# Side-chain preferences of a minibinder against SarZ

The surface that this binder covers on SarZ, a bacterial HTH-type transcriptional regulator, is built mainly from helices and the loops beside them. It combines a nonpolar patch of leucine, methionine, alanine and tyrosine with a positively charged stretch of lysine and arginine. The binder, an 89-residue minibinder, meets it with its second and third helices.

Target sequence: MKPTDRPAEMPLSDFLCFAVYSTNLAFGKAYKPMLEALGLTYSQYIAIVALREEDAQTVSGLGEKLFLESNTLTPMLKKLEAMGYVERRRDPEDERQVRVSLTKSGRRLREKCLKMDLTDATALAANEFAKLQKQIVSLRENLIKHVQGR

Starting binder sequence: SEFERFKREARQLVKEIKKVGGKYQEPVDINADLLADIVDENEELSEDDRRAAEFILEQLEKLAEKIEDPEISRELRERIRELIRQLRQ

Structure prediction before any mutation:
């Protein structure tokens, strides 16, 4: 959100950045009972969903998908490995890279995670949900481009 | 065999804990189904499946602690702990 030119102050509740921030917190709270019962954090849930069956990904590639640095993502993946849900292996073609994939149990968990969809909790019609999602993605892409200087 | 005993006791746990989920029925069902899938799909547990089963049993133990009937809660937690112990052997 961009403030308009004016002498009057805009309240925090009208800031677009705060709306996005507080919505993210609300998603976290909505998922929390289900994720606590599975012993997962929200970030671990997102990582499980992002991993595709039978596709090994580099940690750096997964980090790009998740908008996470490798130094944040690596401890998260090690915990998922300890839980038996992912495996991490050095890339056979480049030993400096680590590839990550779901185990059999991880794929079963992912199936359950995909059914934990909060779409109904948003109270949005399907077309409005899709429109809002695209608008948020566009906002994110514009902000990333601005930070990169072009 | 010891693994066949584990499987039998785990299946029995799954059936019993799903009867007493109460307000935690959905998370109990999810964890119990994950455990049942591991047990039903394997003649032997891989190391990943063993770690997953142990982790799932730990979640079920936490859920069992929330059961309002203290005798049922204690009994199920003791059975879950025994299953975890079997996996660590």
């Amino acid at each position: 959100m961009k403030p308009t030119d004016r002498p009057a102050e805009m309240p925090l509740s009208d800031f677009l950045c705060f709306a996005v921030y507080s919505t993210n917190l609300a998603f976290g709270k909505a998922y929390k009972p289900m994720l606590e019962a599975l012993g997962l954090t929200y970030s671990q849930y997102i990582a499980i969903v992002a991993l595709r069956e039978e596709d090994a990904q580099t940690v750096s590639g997964l980090g790009e998908k998740l908008f996470l640095e490798s130094n944040t993502l690596t401890p998260m993946l090690k915990k998922l490995e300890a839980m038996g849900y992912v495996e991490r292996r050095r890339d056979p073609e480049d030993e400096r890279q680590v590839r990550v994939s779901l185990t059999k149990s991880g794929r079963r968990l992912r199936e359950k995670c995909l059914k934990m969809d909060l779409t109904d909790a948003t109270a949005l019609a399907a077309n409005e949900f899709a429109k809002l999602q695209k608008q948020i993605v566009s906002l994110r892409e514009n902000l990333i481009k601005h930070v990169q200087g072009r | 065999s010891e693994f066949e005993r584990f499987k039998r006791e785990a299946r029995q746990l799954v059936k019993e804990i799903k009867k007493v989920g109460g307000k935690y029925q959905e998370p109990v069902d999810i964890n119990a189904d994950l455990l049942a899938d591991i047990v039903d799909e394997n003649e032997e547990l891989s190391e990943d499946d063993r770690r997953a089963a142990e982790f799932i049993l730990e979640q079920l133990e936490k859920l069992a602690e929330k059961i309002e009937d203290p005798e049922i809660s204690r009994e199920l937690r003791e059975r879950i702990r025994e299953l975890i112990r079997q996996l660590r052997q």

All structures and outcomes here are computed: a prediction, rather than an assay, decides how each variant fares. Each variant is made from the working design, the best one so far, and compared with it.

## Helix 3 and the middle of helix 2

The mutation D48R replaces a helix 3 aspartate that rests on target T103, close to the like charge of target E87. It is predicted to leave the binder holding SarZ about as tightly, and it is not kept. The arginine touches both residues and forms a salt bridge with E87. Elsewhere, binder L63 reaches target A37, and binder D37 gains a salt bridge to target R108 while binder D49 loses one. The new charge pairs apparently bring little net benefit.

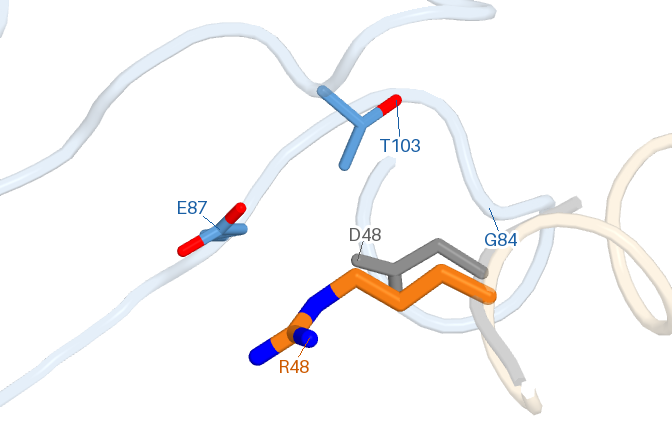
D48R beside target G84, E87 and T103, with the old side chain in gray, the new one in orange and target residues in blue. These views use one predicted model apiece and draw its polar contacts as dashes; some don't hold up in repeat predictions, and the text doesn't count them.

Q59V puts a short, branched side chain in place of a helix 3 glutamine that lies against target L38. Relative to the working design, the variant is predicted to bind far worse, and it is dropped. It has no reliably modelled position on the target. Valine's shorter reach, lack of a polar group or poor fit to helices may be responsible.

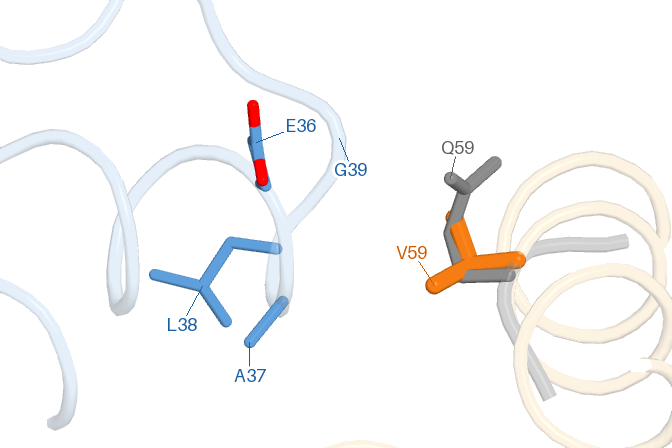
Q59V beside target E36, A37, L38 and G39.

L34Y and F55I change both helices together. Binder L34 sits against target R108, L109 and K112, while binder F55 covers target G39, M83 and Y85. With this pair included, the binder is expected to fall far short of the working design, which stays unchanged. The complex is too uncertain to assign contacts. Tyrosine may crowd the leucine's site, or isoleucine may underfill the ring's, but the effects cannot be separated.

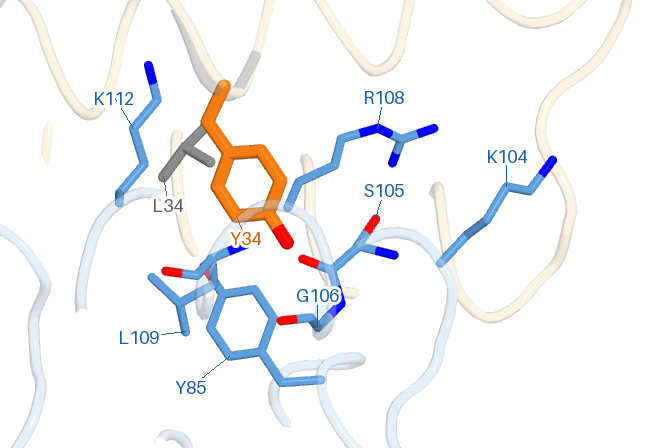
L34Y, overlaid on the earlier design's pose, with target Y85, R108, L109 and K112.

D48T substitutes a small, neutral side chain for the aspartate next to target E87 and T103. The mutation is predicted to tighten binding, and this variant becomes the working design. Threonine contacts both target residues, although the salt bridge from binder D49 to target R108 is lost. Relief of charge repulsion may contribute, but arginine also removes the negative charge, so threonine's compact shape probably matters too.

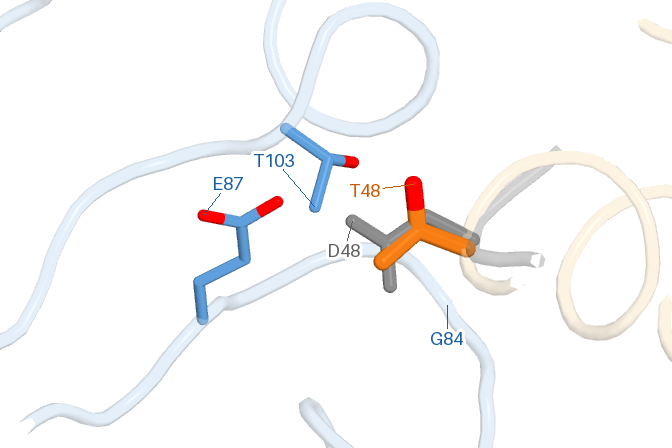
D48T beside target G84, E87 and T103.

## Around the target's G84 loop

R51K and A52E alter neighbors on helix 3. Binder R51 only grazes target residues E81 through G84, whereas A52 lies against target G84 and shares a backbone hydrogen bond with M83. Compared with the working design, predicted binding is far weaker, and neither mutation is retained. No dependable binding arrangement emerges. A plausible cause is that a charged glutamate fits poorly where the two backbones come so close, although the lysine may contribute.

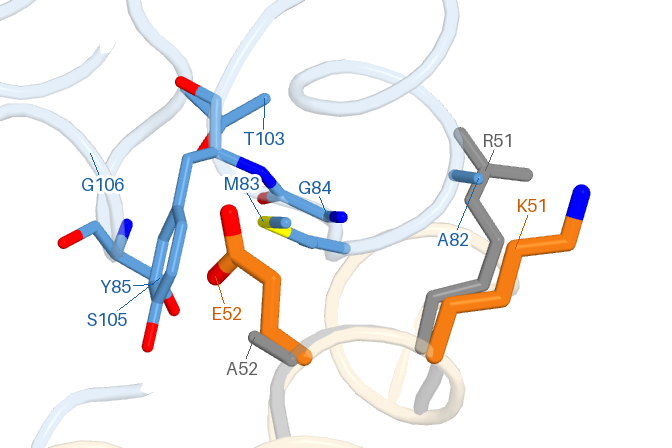
R51K and A52E, overlaid on the earlier design's pose, with target A82, M83, G84 and Y85.

L34Y and R51Y introduce two tyrosines, one for the leucine against target R108 and L109 and one for the arginine skimming E81 through G84. As long as both are present, the binder is expected to trail the working design by a wide margin, so they are discarded. Its placement on SarZ is unresolved. Both variants containing L34Y fare badly, which suggests limited room at position 34, but neither isolates that mutation.

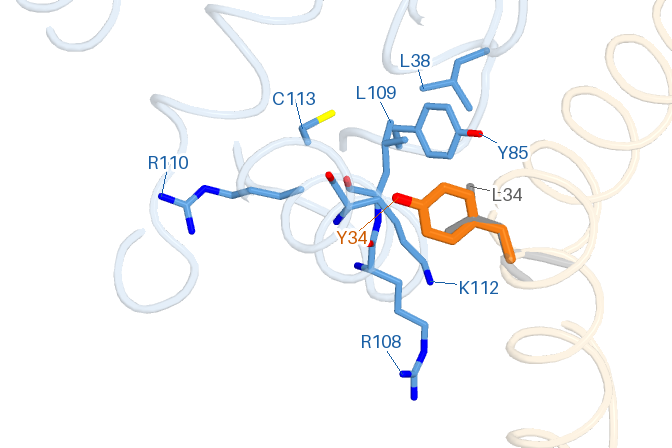
L34Y, overlaid on the earlier design's pose, with target L38, Y85, R108, L109 and K112.

F55R exchanges the aromatic ring on target G39, M83 and Y85 for a flexible, charged side chain. In the prediction it leaves the binder much less tightly bound, and phenylalanine stays. Of these contacts, arginine keeps only M83. Binder A52 shifts from target G84 to Y85, binder T48 loses target E87, and binder E41 gains a salt bridge with target K104. That added pair apparently cannot make up for the ring's broad nonpolar packing.

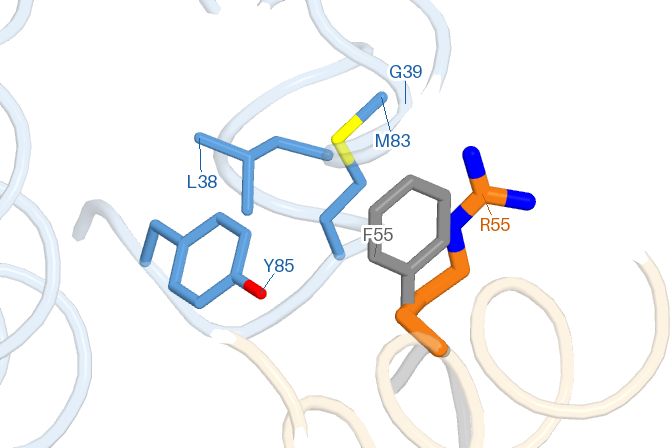
F55R beside target L38, G39, M83 and Y85.

T48V removes the hydroxyl from the residue on target E87 and T103, while A52M lengthens the alanine beside target M83 and G84. Relative to the working design, the pair is computed to bind far worse and is set aside. No trustworthy contacts can be assigned. Valine is about the size of threonine, so crowding by methionine seems the likelier cause, though the hydroxyl could also matter.

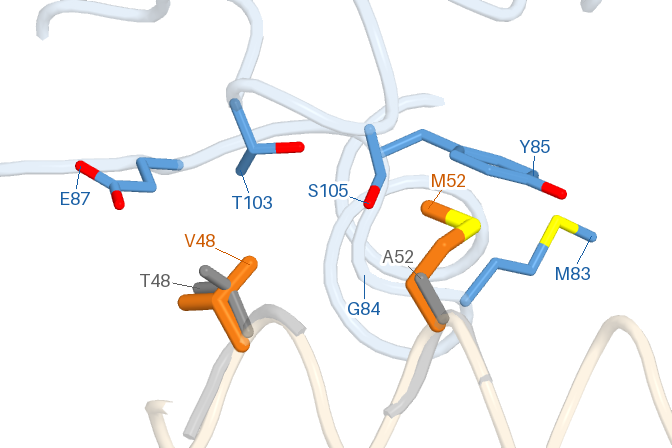
T48V and A52M, overlaid on the earlier design's pose, with target M83, G84, E87 and T103.

## The L38 patch and the neighboring loop

E26S and N31L both lie on helix 2. Binder E26 rests on target M34, and N31 donates a hydrogen bond to the backbone of target A37. With both mutations included, the binder is expected to outbind the working design, and they are carried forward alongside D48T. Serine only brushes M34, leucine settles against target L38, and binder L63 gains contact with A37. Nonpolar packing plausibly repays the lost hydrogen bond, but neither mutation can be credited alone.

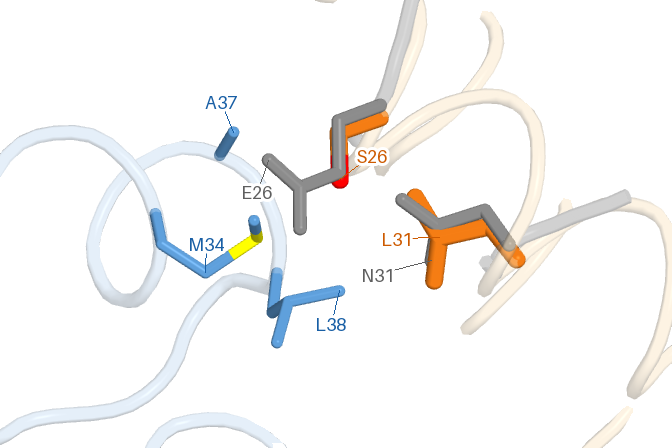
E26S and N31L beside target M34, A37 and L38.

R51W places a bulky ring system where arginine now leans on target A82. It is predicted to weaken binding greatly and is not adopted. The variant finds no well-defined seat on the target. Rigid tryptophan may be unable to follow a surface that flexible arginine accommodates.

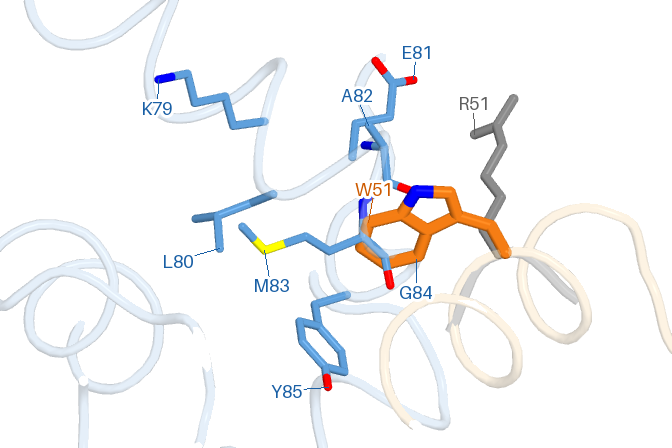
R51W, overlaid on the earlier design's pose, with target E81, A82, M83 and G84.

A52F enlarges the alanine that touches target G84. Against the working design, modelled binding is far worse, and alanine remains. The bound geometry is uncertain, but this single mutation supports the inference that position 52 has little spare room. The earlier variants with glutamate and methionine here fit that reading.

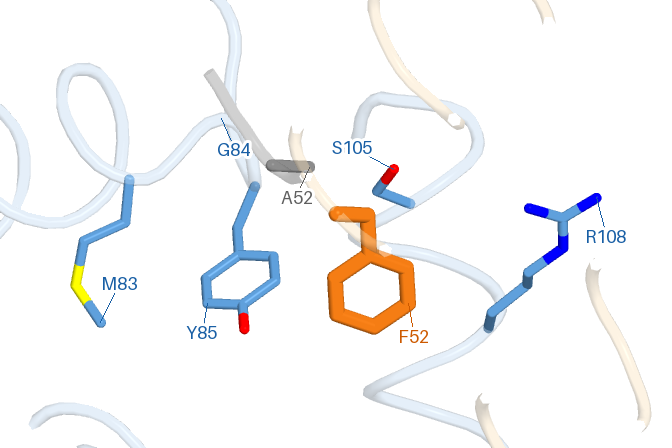
A52F beside target M83, G84, Y85, S105 and R108.

L31M and Q59M bring in two methionines, replacing the leucine on target L38 and the glutamine on L38 and G39. A binder carrying both is expected to underperform the working design severely, so neither is kept. Each methionine touches the same target residues as its predecessor, and the contacts do not explain the loss.

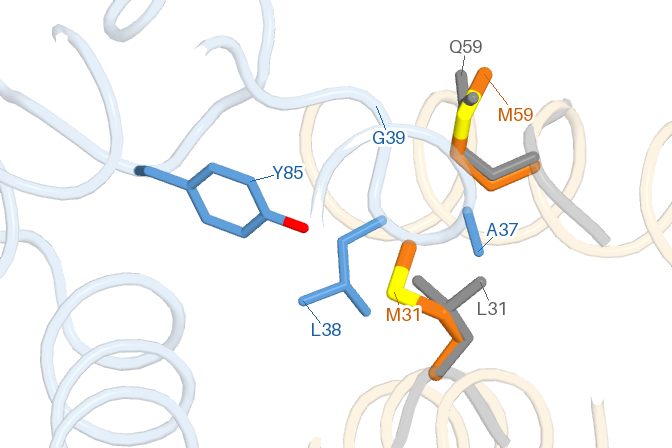
L31M and Q59M beside target A37, L38, G39 and Y85.

## Between R108 and L38 of the target

I30D and D37Y change two kinds of contact on helix 2. Binder I30 nestles among target M34, L38 and K112, while D37 forms a salt bridge with target R108. Together the mutations are predicted to loosen binding sharply, and the working design stands. The binder cannot be placed with confidence. Burying a charge at position 30 and removing the charge pair at 37 could each be costly.

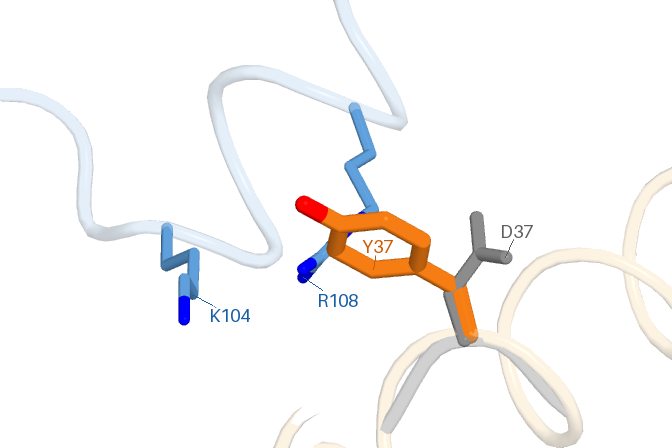
D37Y, overlaid on the earlier design's pose, with target K104 and R108.

D37E lengthens the acid paired with target R108, and Q59I replaces the glutamine on target L38 and G39. Relative to the working design, this variant is predicted to bind worse and is not retained. Glutamate bridges to both R108 and K112 of the target, while binder D33 loses its bridge to K112. Isoleucine keeps the glutamine's contacts, and binder P27 and L34 gain target L38 and Y85, respectively. Every variant that replaces Q59 loses ground, which suggests a preference for glutamine, although the rearranged salt bridges may share the cost.

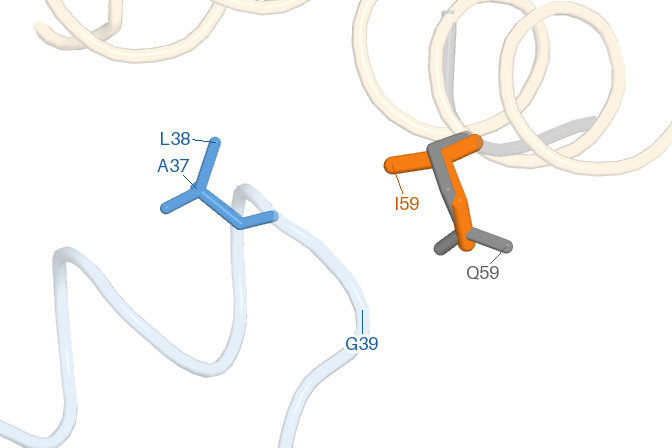
Q59I beside target A37, L38 and G39.

## Helix 2 near target M34

P27A replaces a proline that contacts target M34 and A37. With this mutation, the binder is expected to track the working design closely, and proline is kept. Alanine touches only A37, so the proline's contact with M34 appears dispensable.

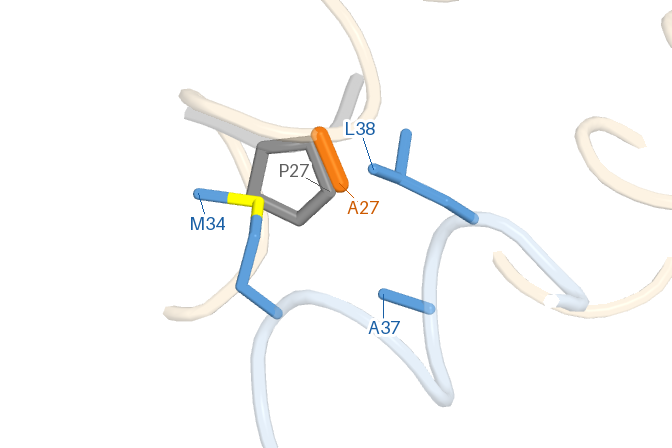
P27A beside target M34, A37 and L38.

S26M extends the serine that scarcely reaches target M34. Predicted binding is about as tight as before, and serine stays. Methionine makes fuller contact with M34 without a clear gain, perhaps because ordering a flexible side chain offsets the added packing.

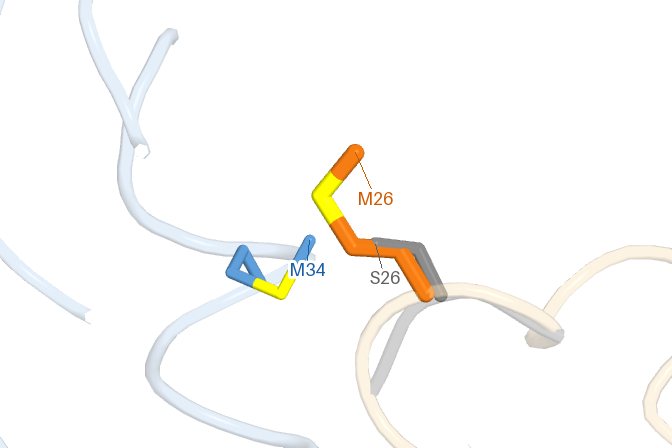
S26M beside target M34.

## The whole interface

The best design overall carries E26S, N31L and D48T. It is predicted to bind far better than the starting design, and its interface is modelled with confidence.

Final binder sequence: SEFERFKREARQLVKEIKKVGGKYQSPVDILADLLADIVDENEELSETDRRAAEFILEQLEKLAEKIEDPEISRELRERIRELIRQLRQ

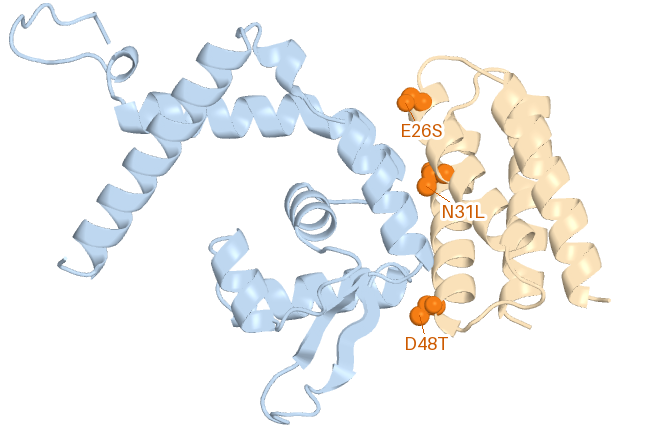
The final complex, with the target in pale blue, the binder in pale orange and the side chains that differ from the start as orange spheres.

The predictions favor a nonpolar center, with binder I30, L31 and L34 covering target M34, L38 and L109, and the aromatic F55 over target G39, M83 and Y85. On helix 3 they also favor a small alanine at 52 against target G84, arginine at 51 on A82, glutamine at 59 on L38 and G39, and a compact, neutral threonine at 48 beside E87. The binder's acidic D33, D37 and E41 complement target K112 and R108. Single mutations support the helix 3 preferences, whereas the evidence for positions 30, 31, 34 and 37 comes from pairs, and D33 and E41 are untested. Positions 26 and 27 tolerate the changes tried.

The predictions argue against enlarging position 52, putting arginine at 55 or tryptophan at 51, and swapping Q59 for a nonpolar residue. Less directly, they disfavor tyrosine at 34 or 37 and an acid at 30. On this surface they favor side chains that match the local shape, and an extra salt bridge or contact does not by itself improve predicted binding.